# Tuning a minibinder against a Bacteroides SWIM-type domain protein

How does a small helical protein grip a surface that is both oily and charged? This site on a SWIM-type domain-containing protein from Bacteroides mixes leucine, isoleucine and tyrosine with arginine and lysine. A binder has to cover the nonpolar parts while leaving the charges access to water or a suitable partner.

Target sequence: MNTEFDYSLVPDNYVHCFNADCRHGENCLHRLVALHAPKEAVVLRCINPVAYPRKTDTCPHFRPTTKIRLAWGISALCNEVPYGIATRLLSKIRQSFSKPTYYRILHQERPLYVEEQKMIADLFARSGAEGQPIYDRYTEDYDWTD

Starting binder, 81 residues: GREELEEALEEIYERLERGDEEVEENRDEIRDLLVEYIAEVEKNEGTAPFRRIEMVHYIIDRLGIDEEELEEMVEEEKKRQ

Modelled complex:
Amino acid sequence: MNTEFDYSLVPDNYVHCFNADCRHGENCLHRLVALHAPKEAVVLRCINPVAYPRKTDTCPHFRPTTKIRLAWGISALCNEVPYGIATRLLSKIRQSFSKPTYYRILHQERPLYVEEQKMIADLFARSGAEGQPIYDRYTEDYDWTD
Amino acid sequence: GREELEEALEEIYERLERGDEEVEENRDEIRDLLVEYIAEVEKNEGTAPFRRIEMVHYIIDRLGIDEEELEEMVEEEKKRQ
């Protein structure tokens, strides 16, 4: 991987972890953002040092640095699906989101996360549609959900 | 045919987007057009681009057409076609 960490992409108020003794630190996103915090980030939200888990404990705050595949846009989703199946699939997809969220997904202002992609794939399988869902584009990003 | 139905539904879609209240007065006639169109596409096992599927849904939603009732009417229309 020849990618540098871009701190400008860290969400506002994302939690930082400064626990240098964490044995999972090299794979924890909270640790990674802390390592790259610039001097200009004068005030940070962080894990309270007195609450650090013991080295033998699992950390309840752990977030992996493994990037996830985000899917953007559903305009191609049902292009190869018979009309009757497609209308029912899209109806179920609309029902799975609030109306504002659905339109943000439609306009590629909000991605579909891995679990949402799995939910849609399951809808495809149950409907009898052949193949897998095809989204308009994909990105590979850190999972910033908390 | 299918093409004429698509052109009619696209005109209805555009009028609804503009806020044309007269379109709402023709709800039952538009529902019948939707029934004919959907039945033809489904009976022929056709596909349609996403834009067309969303257009149909938009019309259904804007006019408050009962989707269960529409589905029943489509199944009956398929038998006639």

All structures and outcomes here come from computation, and none from measurement.

At the start, the binder's second helix and the following loop gather around the target's Tyr83. Its third helix lays Phe50 and Ile53 against a patch that includes target Leu90, while binder Glu54 and Asp61 form salt bridges with target Arg94 and Lys99, respectively. Each step modifies the best design so far and is compared with it.

## 1. G46Y/D61E

Q: What happens with a tyrosine in the binder's loop and a longer acid on its third helix?

A: With G46Y/D61E, predicted binding is stronger, and both changes are kept. Tyr46 makes the same backbone hydrogen bond to target Tyr83 that Gly46 does, and Glu61 preserves the salt bridge to target Lys99. Tyrosine may restrict a flexible loop, and glutamate may reach the lysine more comfortably, but neither change can be credited separately.

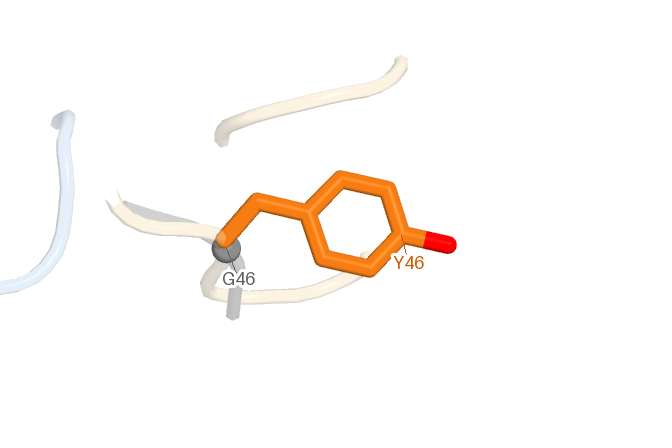
G46Y in close-up, with the old side chain gray and the new one orange; target residues, blue in these views, are too distant to appear here. The close-ups each come from a single predicted structure, whose polar contacts are dashed; only those that persist from model to model count as bonds in the text.

## 2. I53V/H57Q

Q: How does the third helix respond to valine at 53 and glutamine at 57?

A: I53V/H57Q scores far below the best design so far and is dropped. Beforehand, Ile53 rests on target Tyr83 and Leu90, while His57 lies against target Arg94 and hydrogen bonds to it. Afterward, the calculation cannot place the binder reliably, so there are no new contacts to interpret. The loss could come from the shorter nonpolar side chain, the missing histidine ring, or both.

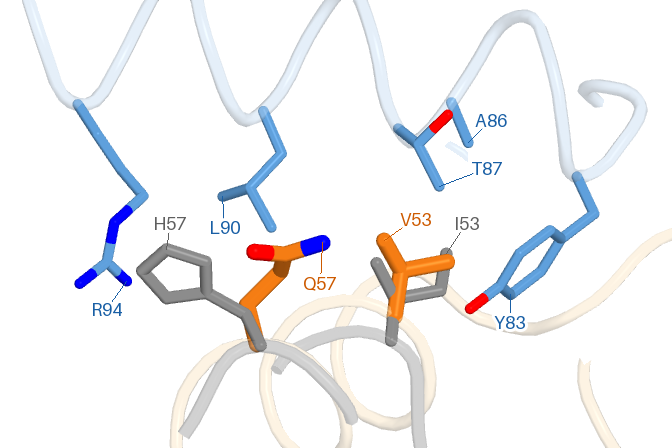
I53V/H57Q, with target Tyr83, Ala86, Thr87, Leu90 and Arg94.

## 3. R51Y

Q: What does trading a positive charge for an aromatic ring do at position 51?

A: R51Y is favored by the calculation and is carried forward. Neither the arginine nor the tyrosine on the third helix touches the target consistently at this stage, so the contacts do not explain the gain.

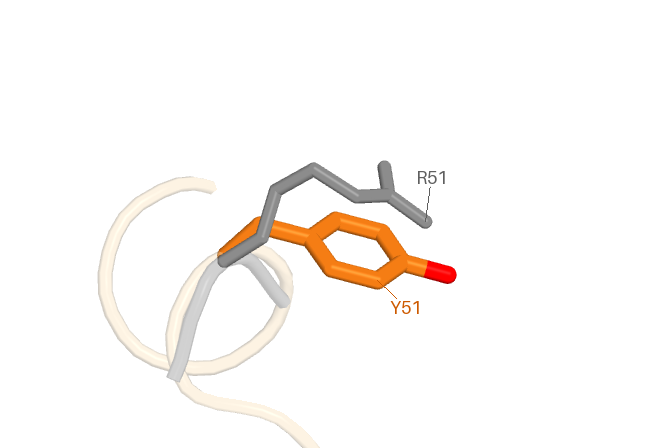
R51Y, with no target residue near enough to draw.

## 4. V41M

Q: How does methionine compare with valine on the second helix?

A: V41M is computed to be favorable and joins the design. Both Val41 and Met41 pack against target Tyr83. Methionine is longer and more flexible, and its sulfur interacts well with aromatic rings, so it plausibly makes a closer fit to the same partner.

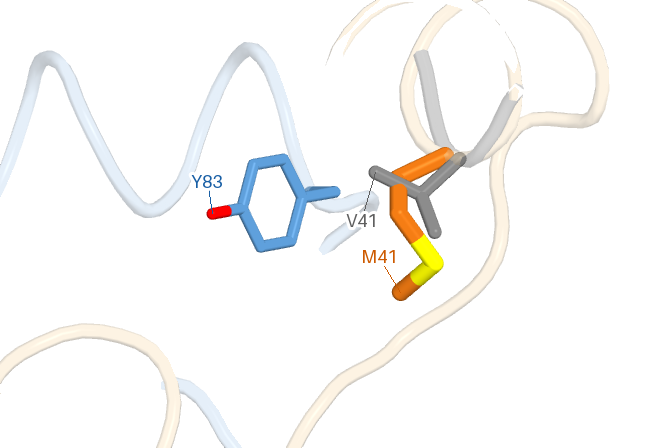
V41M beside target Tyr83.

## 5. M41I/H57Y

Q: What about isoleucine at 41 together with tyrosine at 57?

A: M41I/H57Y is strongly disfavored by the calculation, and neither change stays. Met41 against target Tyr83 and His57 against target Arg94 give way to a complex with no dependable arrangement. Isoleucine restores a branch near the backbone, as in valine, while tyrosine needs more room than histidine. This step and step 2 both replace His57, which makes that position a suspect, though each carries a second change.

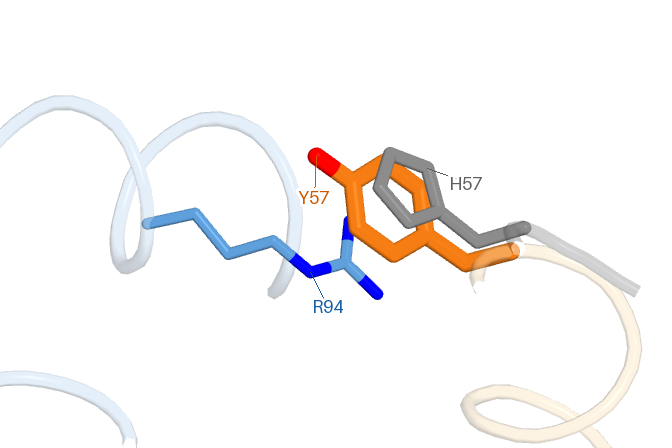
H57Y beside target Arg94.

## 6. I53V

Q: What does valine at 53 do by itself?

A: Predicted binding is weaker with I53V, so isoleucine stays. Val53 reaches the same target residues as Ile53, namely Tyr83, Thr87 and Leu90, but with one carbon fewer it probably fills the space less well. The loss is milder than in step 2, suggesting that H57Q contributes there, although the surrounding design has also changed since then.

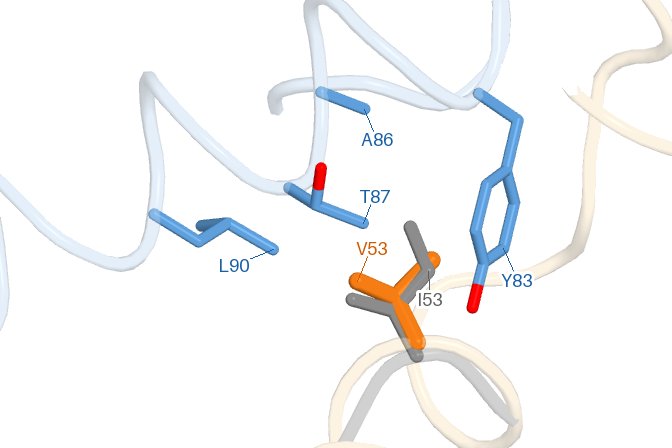
I53V among target Tyr83, Ala86, Thr87 and Leu90.

## 7. E45A

Q: What follows from removing the charge at loop position 45?

A: E45A scores about level with the best design so far and is not adopted. Glu45 only grazes target Pro82, and Ala45 does the same. The carboxylate appears to contribute little here.

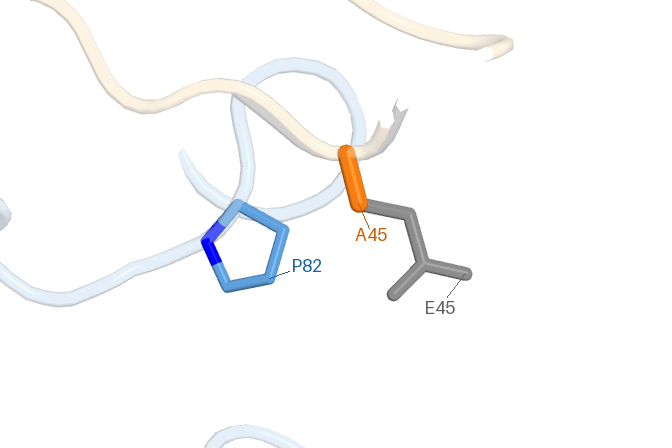
E45A near target Pro82.

## 8. I12A

Q: How does the design take a smaller side chain in its first helix?

A: I12A leaves predicted binding essentially unchanged, and Ile12 is retained. Neither residue has a lasting contact with the target. Such a change could still affect the binder's own stability, which this result does not settle.

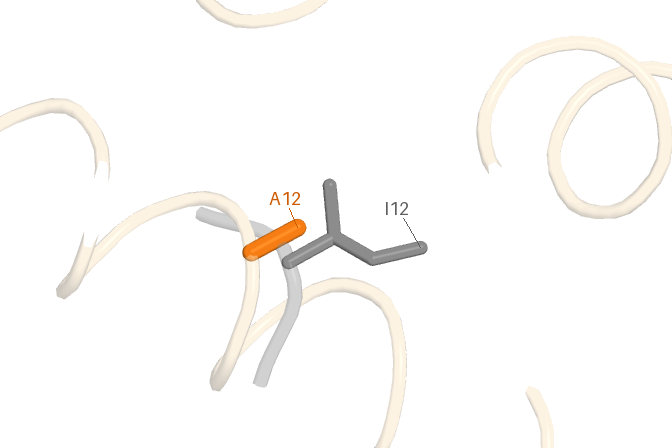
I12A, with no target residue close enough to be shown.

## 9. I38V

Q: What is the effect of shortening isoleucine 38 on the second helix?

A: I38V is computed to be roughly neutral and is set aside. Ile38 and Val38 both lean on target Tyr83. The same substitution is unfavorable at 53, so the positions around this tyrosine seem to differ in how snugly they must fit.

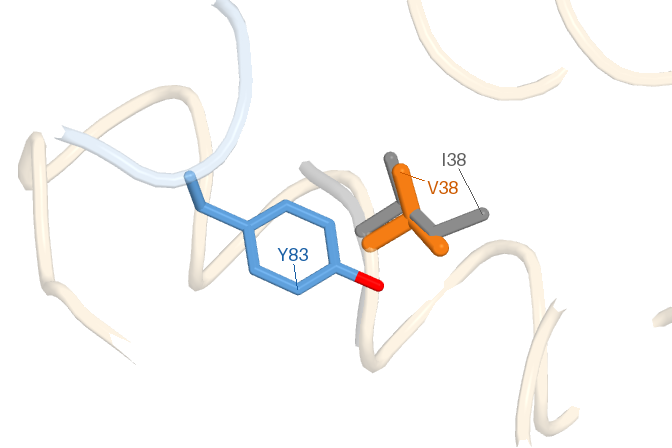
I38V beside target Tyr83.

## 10. F50Y

Q: What does adding a hydroxyl to the ring at position 50 do?

A: F50Y is neither favored nor disfavored, so the design keeps phenylalanine. Phe50 packs against target Ile74, Ser75, Leu90 and Leu106. Tyr50 loses Ile74, keeps the others and adds a hydrogen bond to target Tyr102. That bond may just offset the lost packing and the cost of taking a hydroxyl out of water.

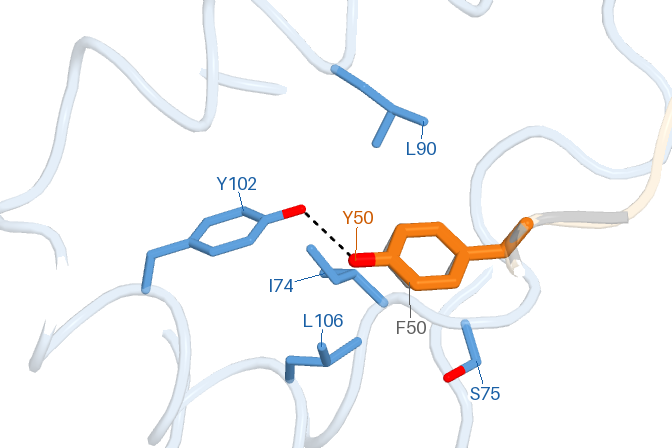
F50Y with target Ile74, Ser75, Leu90, Tyr102 and Leu106.

## 11. E45D

Q: How does a shorter acid fare at loop position 45?

A: Predicted binding is about the same with E45D, which is not carried forward. Asp45 settles against target Pro82, where glutamate merely brushes it. Proline offers no complementary charge, and the closer contact brings no evident benefit.

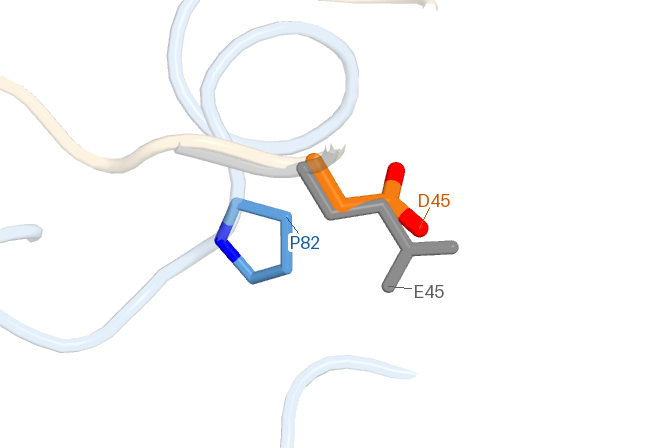
E45D near target Pro82.

## 12. A48Y

Q: What happens when the loop's alanine 48 becomes tyrosine?

A: With A48Y, predicted binding is much weaker, and alanine remains. Ala48 tucks its methyl group against target Tyr83, whereas the tyrosine variant has no trustworthy docked structure. A broad, rigid ring may crowd the place where the binder wraps around Tyr83.

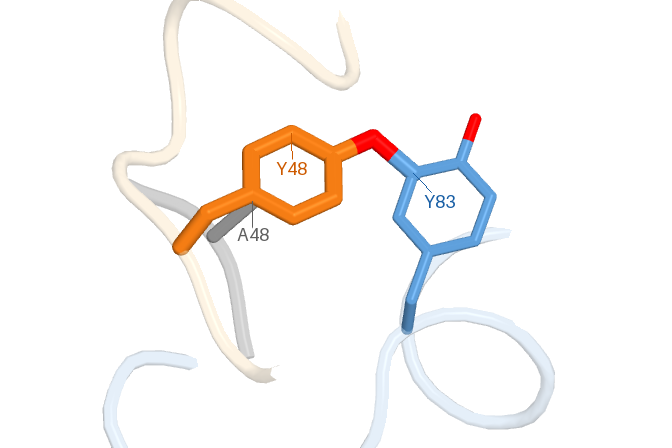
A48Y beside target Tyr83.

## 13. E54I

Q: What comes of replacing an acid with isoleucine in the third helix?

A: E54I scores above the best design so far and takes its place. Glu54 forms a salt bridge with target Arg94, and both hydrogen bonds to and packs against target Tyr102. Ile54 gives these up and lies against target Ile74, Leu90 and Leu106. Binder Phe50 shifts too, leaving Ser75 and Leu106 for the target's loop residues Ala76, Leu77 and Cys78.

The likely explanation is that covering this nonpolar patch is worth more than the polar bonds, since a carboxylate pays heavily to shed its water. The resettling of Phe50 may add to the gain.

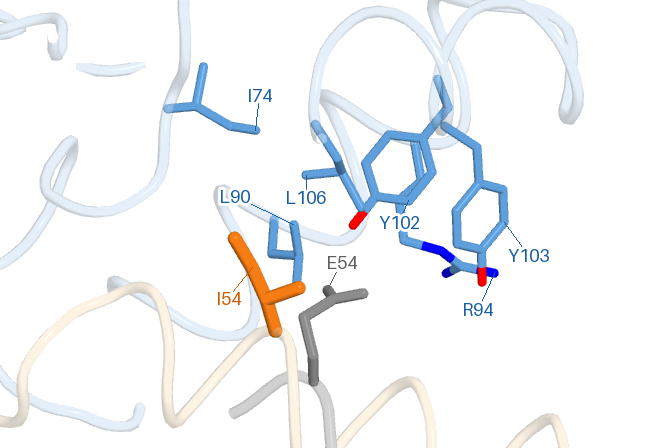
E54I with target Ile74, Leu90, Arg94, Tyr102, Tyr103 and Leu106.

## 14. A48Q

Q: How does glutamine behave at loop position 48?

A: A48Q scores on a par with the best design so far and is left out. Gln48 packs against target Tyr83, as Ala48 does. The position can therefore accept a longer side chain, which suggests that the trouble in step 12 is the ring's width and rigidity.

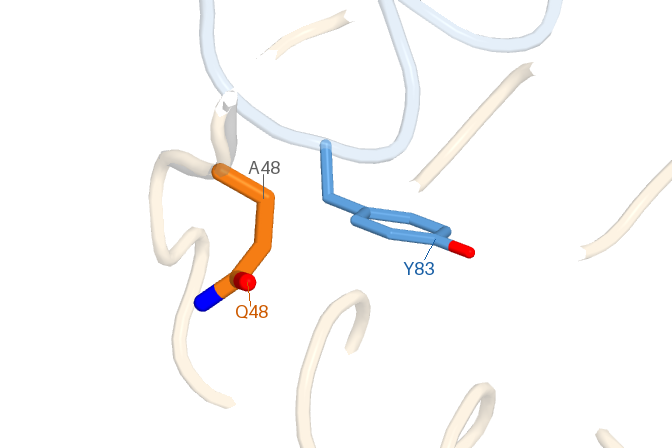
A48Q beside target Tyr83.

## 15. E45I

Q: What does a nonpolar, branched residue do at position 45?

A: E45I makes no appreciable difference to predicted binding, and glutamate stays. Ile45 rests on target Pro82 more fully than Glu45 does. With alanine, aspartate and isoleucine all neutral, this looks like a rim position where side-chain chemistry matters little.

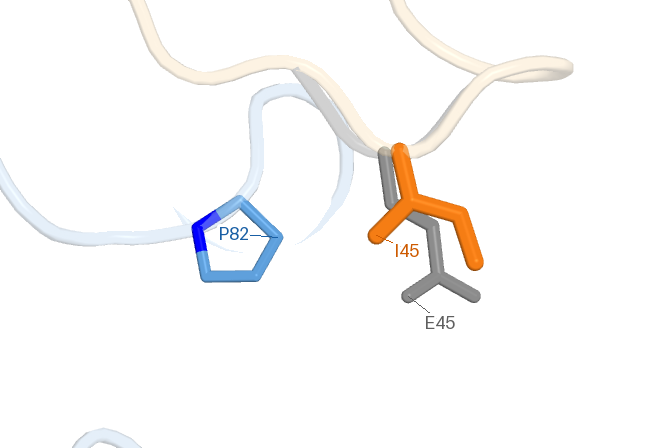
E45I near target Pro82.

## 16. Y51R

Q: What happens if position 51 returns to arginine?

A: Y51R is computed to be about neutral, and Tyr51 is kept. By now, Tyr51 touches target Ser75 and shares a backbone-to-backbone hydrogen bond with it. Arg51 does both as well, and binder Phe50 regains contact with Ser75. A backbone bond is open to either residue, which may explain the tie. Tyrosine's advantage in step 3 thus seems to depend on the surrounding design.

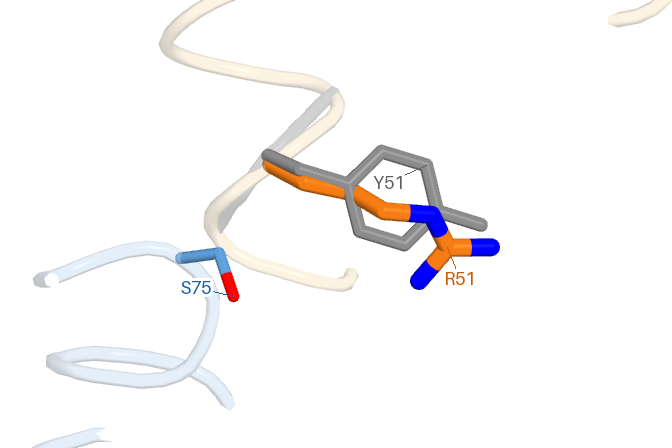
Y51R beside target Ser75.

## The resulting design

The best design overall comes from step 13 and carries V41M/G46Y/R51Y/E54I/D61E. It scores far above the starting binder, and its interface is predicted with confidence.

Final binder: GREELEEALEEIYERLERGDEEVEENRDEIRDLLVEYIAEMEKNEYTAPFYRIIMVHYIIERLGIDEEELEEMVEEEKKRQ

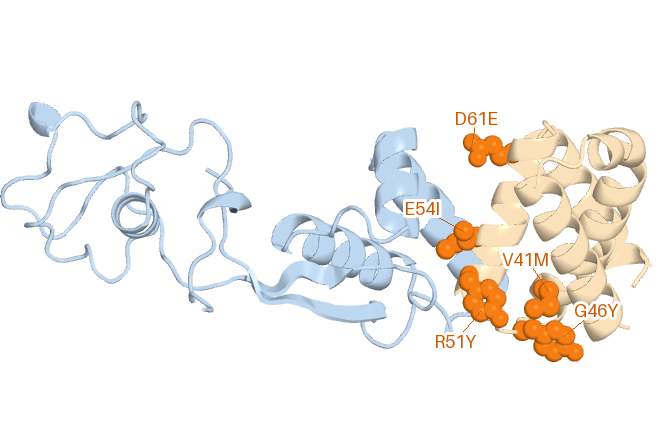
The whole final complex, with the target pale blue, the binder pale orange and the side chains that differ from the start as orange spheres.

## What this target wants from a binder

The predictions favor close nonpolar packing around target Tyr83, supplied by binder Tyr37, Met41, Ala48 and Ile53, with a backbone hydrogen bond from position 46. Methionine is preferred to valine at 41, and isoleucine to valine at 53. Position 48 accepts alanine or glutamine, but tyrosine is best avoided.

On the target patch formed by Ile74, Leu90 and Leu106, the calculation favors isoleucine at binder position 54 over glutamate, even at the cost of a salt bridge. Beside it, the aromatic ring at 50 covers part of the patch and the adjoining target loop. Phenylalanine and tyrosine tie there when compared with Glu54 still present.

Polar contacts persist farther along the third helix, where binder His57 hydrogen bonds to target Arg94, and binder Glu61 pairs with target Lys99 and hydrogen bonds to target Tyr103. Keeping histidine at 57 is the cautious choice, since both paired changes that remove it score far lower. Positions 12, 38, 45 and, in the final design, 51 tolerate the alternatives tried. Overall, the predictions favor well-fitted nonpolar side chains over the oily patches, with polar partners at the charged edge.